Mutations in a minibinder against a Mycolicibacterium ANTAR domain protein

The target was an ANTAR domain-containing protein from Mycolicibacterium, possibly a single domain of the full protein.

Target sequence: MFSWFVYFWVMLQARDDIRGEDRAADRDFQDQLSEAVQAVSNHRAVIEQAKGMLMLLHDLDADAAFELLRWRSQDRNVKLRVLAEQVVAEFRRLSAAAPLPREVYDRCFMNAHERSGDASA

Starting binder, 72 residues: DDIDERIFAALYDFVEKNIPKDDRRARSKAYRLVEELRDEYRRNGSVSVSELRRVVLKLLKILLDDDGDFSQ

The two are predicted to dock like this:
Amino acid sequence: MFSWFVYFWVMLQARDDIRGEDRAADRDFQDQLSEAVQAVSNHRAVIEQAKGMLMLLHDLDADAAFELLRWRSQDRNVKLRVLAEQVVAEFRRLSAAAPLPREVYDRCFMNAHERSGDASA
Amino acid sequence: DDIDERIFAALYDFVEKNIPKDDRRARSKAYRLVEELRDEYRRNGSVSVSELRRVVLKLLKILLDDDGDFSQ
């Protein structure tokens, strides 16, 4: 995504009508583009968060977790981003209200560096 | 010319890479935007930079639009 916009912008500058006749419009476009790209990036990030939660809770791989989100999105006529935001928010609320017994996972997380072999530092 | 052809190729590439294939309404909207611009190019031999900017921003808006694309 981000590299596509750099490539596209370079192609626009390569057109022989880049005489700066509308520099304010070009700067405004660059600002709007940056804002929109950030919004798309944030949109995709929340979907990955929901996938991670589903992967853990339902013992799914990443593709299966995504397919579950898509299936529910289509079944409920809800945009995928909106569903993902709801899943993340509700699962966090449920975890805060009635924490899962996660002692094994906490131990694994606290010891993760030992499994990577970086104990030499 | 060659630059304009590359610009249109990039617009089609954007739609293919970024708009999900199973979101039929979003893809229809996106292709319609690009095809409308391409038809203008065929008629006039050129398309202004401001129109190109406008189309890119509208394509991004389609990616962010949650007006019920899955409701039909």

The site was mostly helical. It ran from a hydrophobic patch around target Trp4, Phe8 and Met11, bordered by Arg15, past Phe29 and Val40 to a basic region containing Arg44, Arg70 and Arg81. The binder met it mainly with its first and third helices and an acidic tail. All structures and binding outcomes here were computed, and none was measured.

(1) Glutamine in place of Ser48, with tyrosine in place of Leu57, appeared to impair predicted binding relative to the starting design. Loop residue Ser48 had only grazed target Arg15, whereas Leu57, in the third helix, had packed against target Phe29 and Gln32. The mutant could not be placed reliably on the target. Tyrosine may have been too bulky there, but the mutations were not separated.

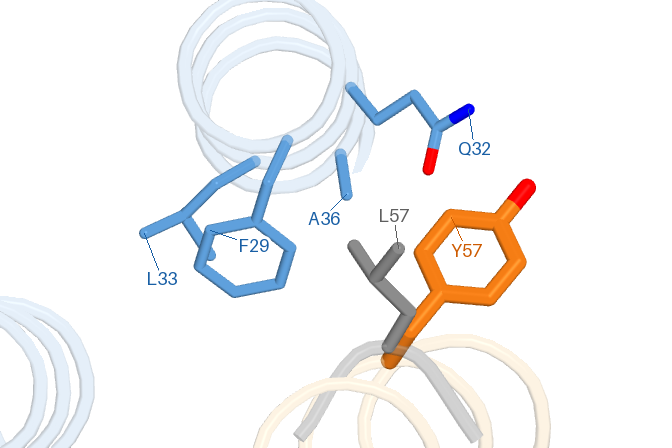
Tyrosine (orange) in place of binder Leu57 (gray), with target Phe29, Gln32, Leu33 and Ala36 (blue). In every panel, a dashed line is a polar contact in that particular model; a bond that most other predictions lack is treated as absent in the text.

(2) With serine in place of Phe70, the binder was predicted to bind about as before. In the tail, the phenyl ring had rested on target Gln74 and Lys79, while serine found no steady partner. That packing apparently contributed little at this stage. The starting design remained the running best.

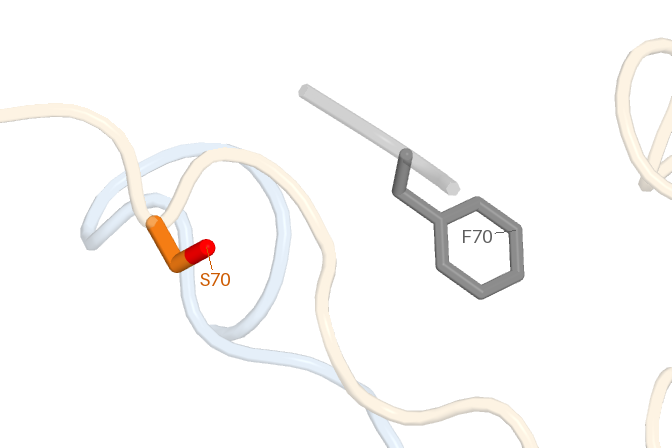
Serine in place of binder Phe70, with the earlier binder laid onto the new pose and no target residue near enough to draw.

(3) Per the model, tyrosine in place of Arg6 probably lowered affinity. This first-helix arginine had barely reached target Tyr7 and Met11, yet the mutant had no dependable pose. Such marginal contacts did not explain the loss.

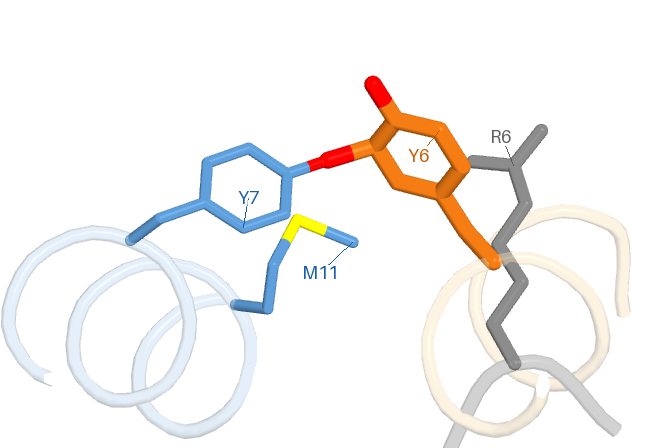
Tyrosine in place of binder Arg6, with target Tyr7 and Met11.

(4) Leucine in place of Ile3 was assessed with phenylalanine in place of Asn18; the binder was predicted to outperform the running best. At the start of the first helix, Ile3 had packed only on target Arg15, and leucine also reached Met11 and Ala14. At the other end, Asn18 had touched target Met1 and hydrogen-bonded to Arg44; phenylalanine gave up that bonding and packed on Met1 and Trp4. Binder Val49 also engaged target Arg15 and Asp17, while binder Leu63 left target Val40. Fuller coverage of the hydrophobic patch plausibly explained the gain, though neither mutation could be credited alone. Both were carried forward.

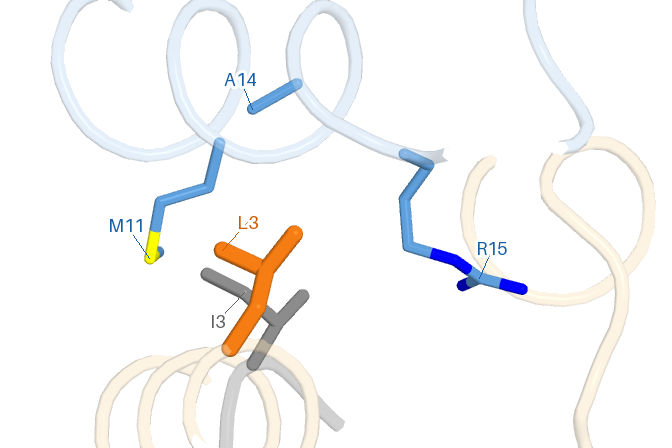
Leucine in place of binder Ile3, with target Met11, Ala14 and Arg15.

(5) Isoleucine in place of Arg6 appeared to impair predicted binding severely. The arginine had again only skimmed target Tyr7 and Met11, and the mutant's placement was uncertain. Like tyrosine, isoleucine removed a charge and added nonpolar surface, suggesting that arginine helped the helix fold or orient in a way its contacts did not reveal.

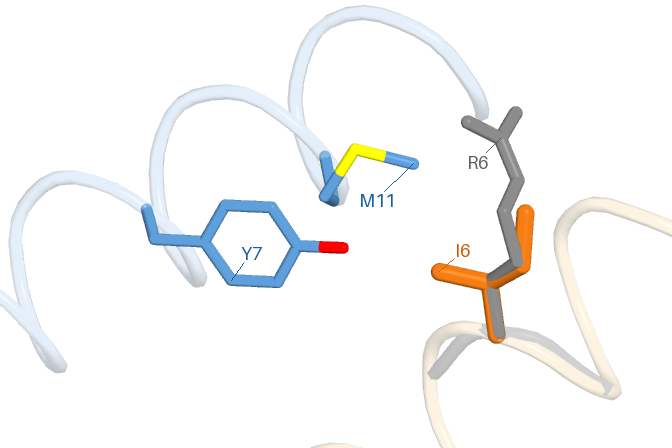
Isoleucine in place of binder Arg6, with target Tyr7 and Met11.

(6) With tryptophan in place of Leu64 and glutamine in place of Asp67, the binder may well have bound less avidly, according to the model. At the end of the third helix, tryptophan kept leucine's packing on target Ala39 and Val40 and added His43. In the tail, Asp67 had hydrogen-bonded to target His43 and the Arg81 backbone, whereas glutamine merely brushed His43 and Leu80. The lost bonds, the added bulk or both may have been responsible.

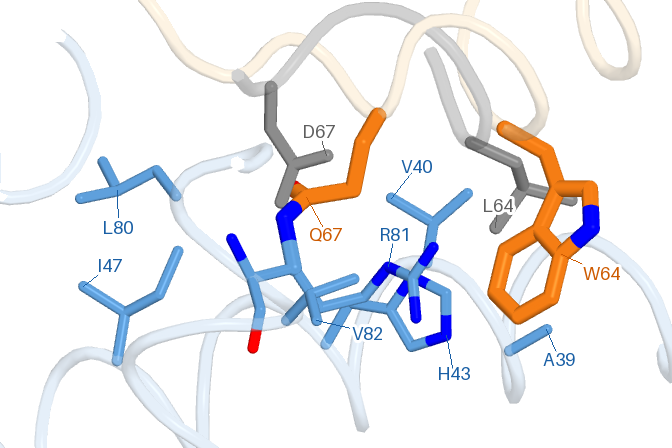
Tryptophan and glutamine in place of binder Leu64 and Asp67, with target residues including Ala39, Val40, His43, Leu80 and Arg81.

(7) Per the model, methionine in place of Ala10 probably did not alter affinity. It preserved this first-helix position's packing and backbone hydrogen bond with target Trp4, and extended to Tyr7, Phe8 and Met11. Binder Arg6 settled against target Met11, but binder Ile7 lost target Phe8, so contacts may simply have been redistributed. The mutation was not adopted here.

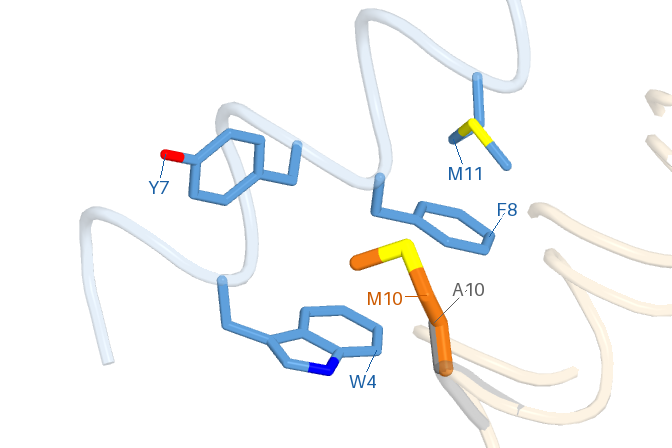
Methionine in place of binder Ala10, with target Trp4, Tyr7, Phe8 and Met11.

(8) Alanine in place of Leu64 was assessed; the binder was predicted to outperform the running best. Alanine still packed on target Ala39 and Val40, and its backbone now hydrogen-bonded to His43, as did that of binder Asp66. Binder Leu63 regained target Val40 and binder Asp67 bonded to the target Leu80 backbone, although binder Arg53 stopped packing on target Asp26. The smaller side chain probably let the helix end and tail sit closer. This mutant became the running best.

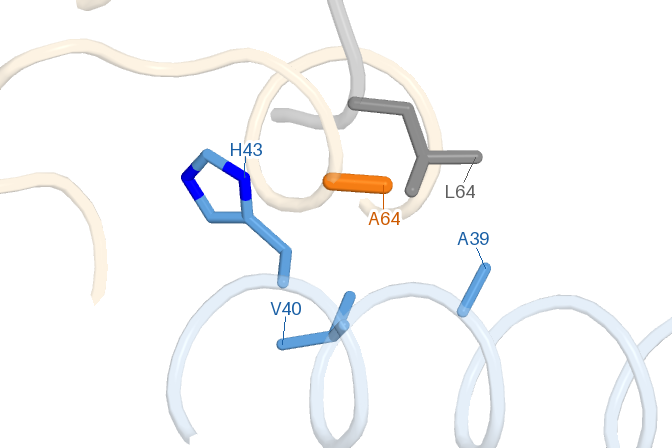
Alanine in place of binder Leu64, with target Ala39, Val40 and His43.

(9) Proline in place of Phe70 appeared to impair predicted binding greatly. The phenylalanine by now lay against target Arg44, Ile47 and Glu48, and proline made no lasting contact. The hydrogen bonds from binder Asp66 and Asp67 to target His43 and Leu80 also disappeared. Serine had been tolerated earlier, so either the ring mattered more in its new location or proline's constrained backbone distorted the tail.

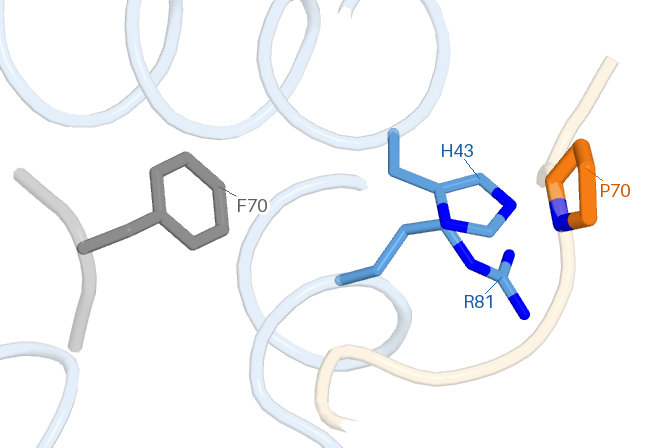
Proline in place of binder Phe70, with the earlier binder laid onto the new pose and target His43 and Arg81 drawn.

(10) With tryptophan in place of Asp65 and glutamine in place of Phe70, the binder was expected to bind less avidly. Asp65 had scarcely met target His43 and Lys79. Tryptophan packed on target Arg44, Ile47, Phe66 and Leu80, partly occupying the former site of Phe70, while glutamine had no stable partner. Binder Asp22 lost its salt bridge to target Arg70, which binder Asp23 took over, and approached the like-charged target Asp63. Binder Ala64 lost target Ala39, and binder Asp66 lost its bond to target His43. The new packing apparently did not repay this rearrangement.

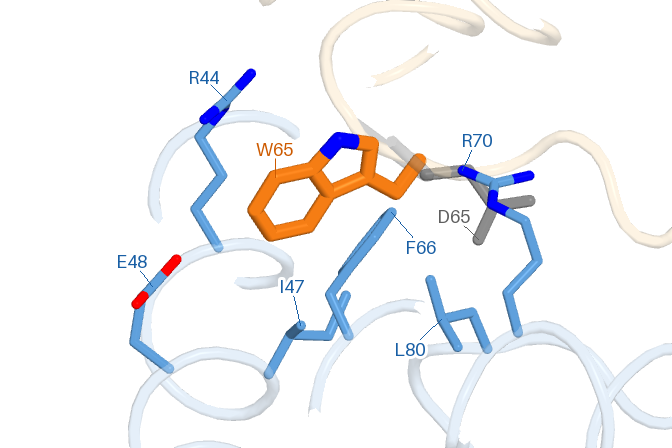
Tryptophan in place of binder Asp65, with the earlier binder laid onto the new pose and target residues including Arg44, Ile47, Phe66 and Leu80.

(11) Per the model, methionine in place of Gly68 probably lowered affinity sharply. The glycine had made only glancing contact with target Phe66 and Arg70, and no trustworthy pose emerged for the mutant. Glycine permits turns that other residues resist, and the tail may have needed that freedom.

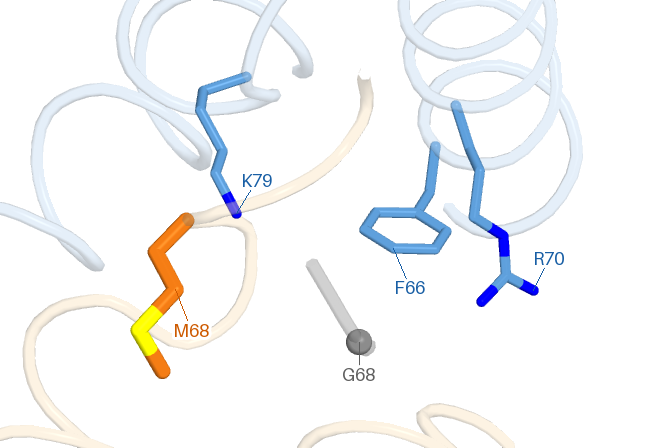
Methionine in place of binder Gly68, with the mutant laid onto the earlier pose beside target Phe66, Arg70 and Lys79.

(12) Leucine in place of both Arg6 and Ala64 was assessed; the binder was predicted to underperform the running best by a wide margin. Arg6 had lain at the fringe of target Tyr7 and Met11, and Ala64 had contacted target Ala39, Val40 and His43. The mutant's pose was unresolved. It reversed a favorable mutation and again removed the arginine, so both changes plausibly contributed.

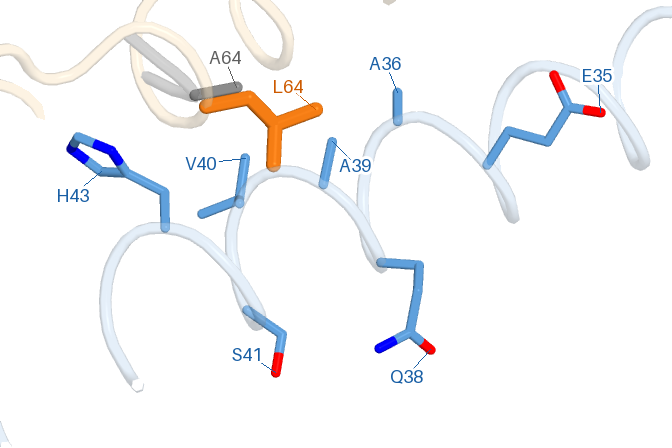
Leucine in place of binder Ala64, with the mutant laid onto the earlier pose beside target residues including Ala39, Val40 and His43.

(13) Isoleucine in place of Val47 appeared to impair predicted binding substantially. This loop position kept its backbone hydrogen bond to target Arg15. However, binder Val49 lost its packing and hydrogen bond with target Asp17, and binder Arg53 lost a salt bridge to target Glu21 while regaining packing on Asp26. One extra methylene group may have shifted the start of the third helix.

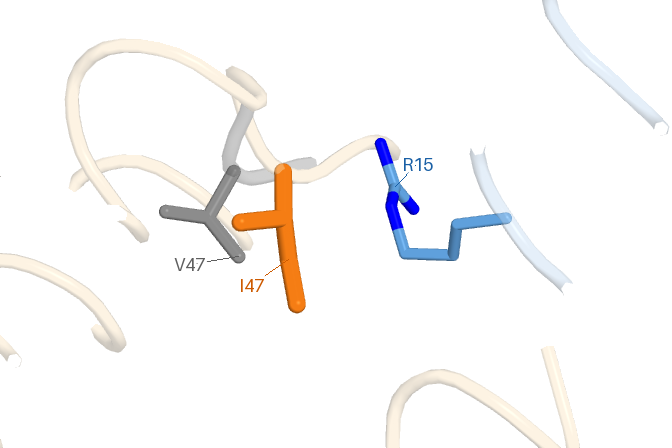
Isoleucine in place of binder Val47, with target Arg15.

(14) With tyrosine in place of Ser48 and glycine in place of Val49, the modelled binder may well have bound far less avidly. Tyrosine, like serine, remained peripheral near target Arg15. Val49 had packed on target Arg15, Asp17 and Ile18 and hydrogen-bonded to Asp17; glycine offered only a backbone bond to Glu21. Binder Arg53 switched a salt bridge from target Glu21 to Asp16. Losing valine's packing was a likely cause, although it was not tested alone.

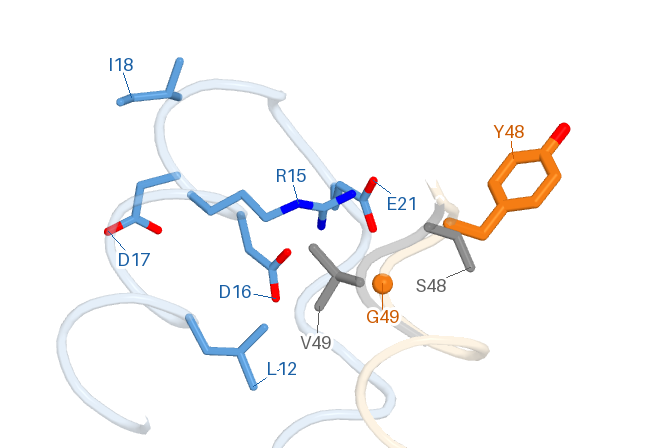
Tyrosine and glycine in place of binder Ser48 and Val49, with target residues including Arg15, Asp17, Ile18 and Glu21.

(15) Per the model, proline in place of Ile7, with glutamate in place of Arg53, probably lowered affinity drastically. Ile7 had packed on target Phe8, Met11 and Arg15, while Arg53 had lain on target Phe29 and formed salt bridges with Glu21 and Asp26. The mutant could not be positioned with confidence. Either change could have sufficed, since proline disrupts helices and glutamate would repel those acidic partners.

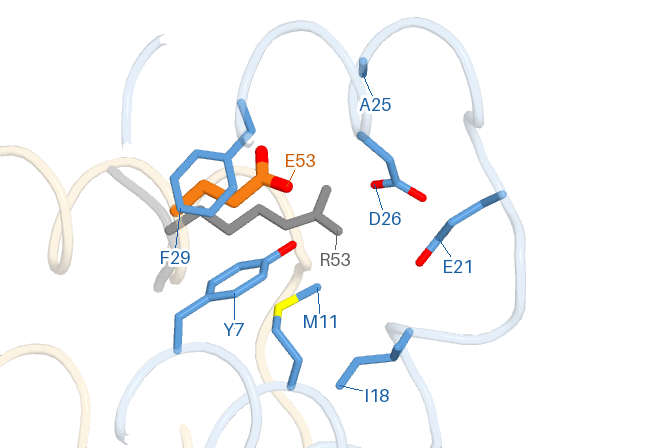
Glutamate in place of binder Arg53, with target residues including Glu21, Asp26 and Phe29.

(16) Methionine in place of Ala10 was assessed with valine in place of Ile19; the binder was predicted to outperform the running best. Methionine retained alanine's contacts with target Trp4 and Tyr7 and added Phe8. Neither residue at loop position 19 steadily touched the target. Binder Arg6 and Asp65 gained packing on target Met11 and Lys79, respectively, while binder Phe70 lost target Ile47. Methionine alone had been neutral in mutant 7, so the gain may have depended on an indirect effect of valine or on the intervening Ala64. Both mutations were kept.

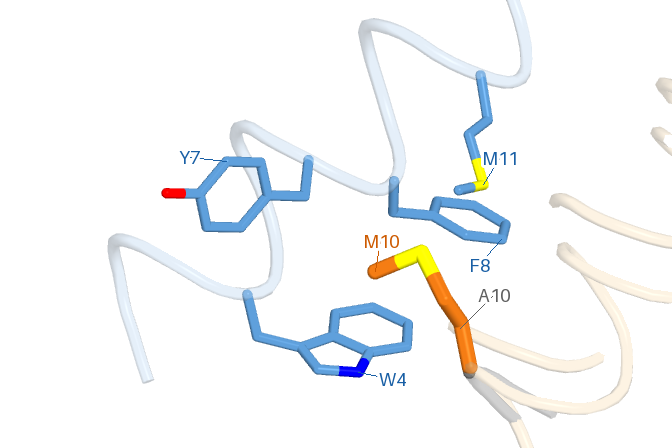
Methionine in place of binder Ala10, with target Trp4, Tyr7, Phe8 and Met11.

(17) Proline in place of Phe70, in this new background, appeared to impair predicted binding markedly. The ring's packing on target Arg44 and Glu48 vanished without replacement. Binder Asp65, Asp66 and Asp67 lost contacts with target Lys79, His43 and Leu80, respectively, although binder Val56 gained target Phe5. As in mutant 9, the tail seemed to loosen well beyond the mutated position.

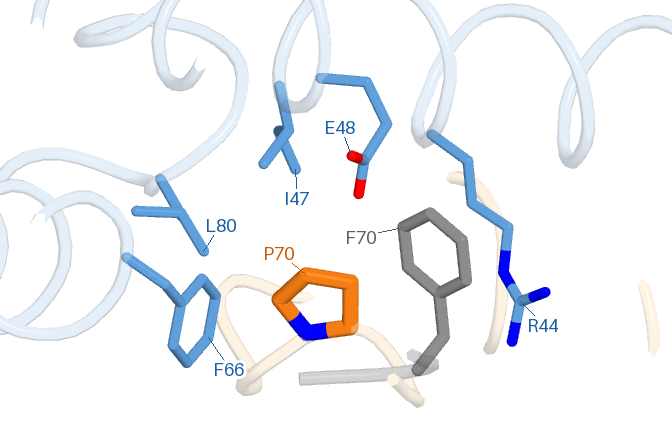
Proline in place of binder Phe70, with target Arg44, Ile47, Glu48, Phe66 and Leu80.

The best design overall was mutant 16, carrying Leu3, Met10, Phe18, Val19 and Ala64. Its interface was modelled confidently, and it was predicted to bind far better than the starting design.

Final sequence: DDLDERIFAMLYDFVEKFVPKDDRRARSKAYRLVEELRDEYRRNGSVSVSELRRVVLKLLKILADDDGDFSQ

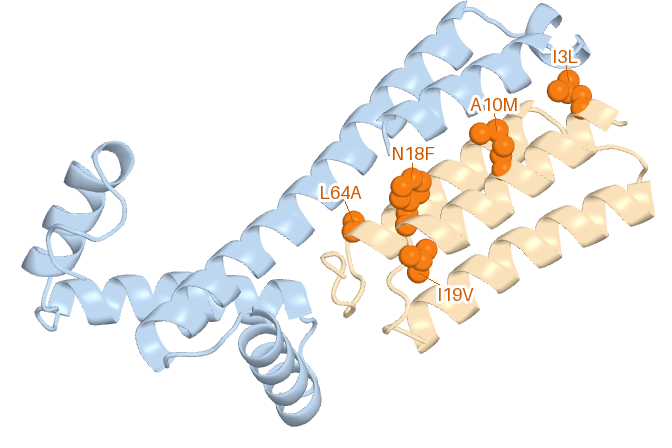
The final complex, with the target pale blue, the binder pale orange and side chains that differ from the start as orange spheres.

The predictions favored a nonpolar first-helix face, with binder Leu3, Ile7, Met10, Leu11, Phe14 and Phe18 covering the patch around target Trp4, Phe8 and Met11. Aliphatic residues at binder positions 49, 52, 56, 57, 60 and 63 continued the interface along the third helix, which ended best with a small alanine at 64. Complementary charges flanked this core: binder Asp4 met target Arg15, Arg53 met target Asp26, Asp22 met target Arg70, and Asp65 met target Lys79 and Arg81, though none was tested alone.

The predictions also favored keeping binder Arg6, Val47 and Gly68 despite their sparse contacts, and preserving the tail's hydrogen bonds to target His43 and Leu80. They disfavored hydrophobic or aromatic replacements at binder position 6, added bulk at 47, 64 or 68, and proline at 70. On the weaker evidence of paired mutations, they also argued against proline at 7, glycine at 49, an acid at 53 and tyrosine at 57.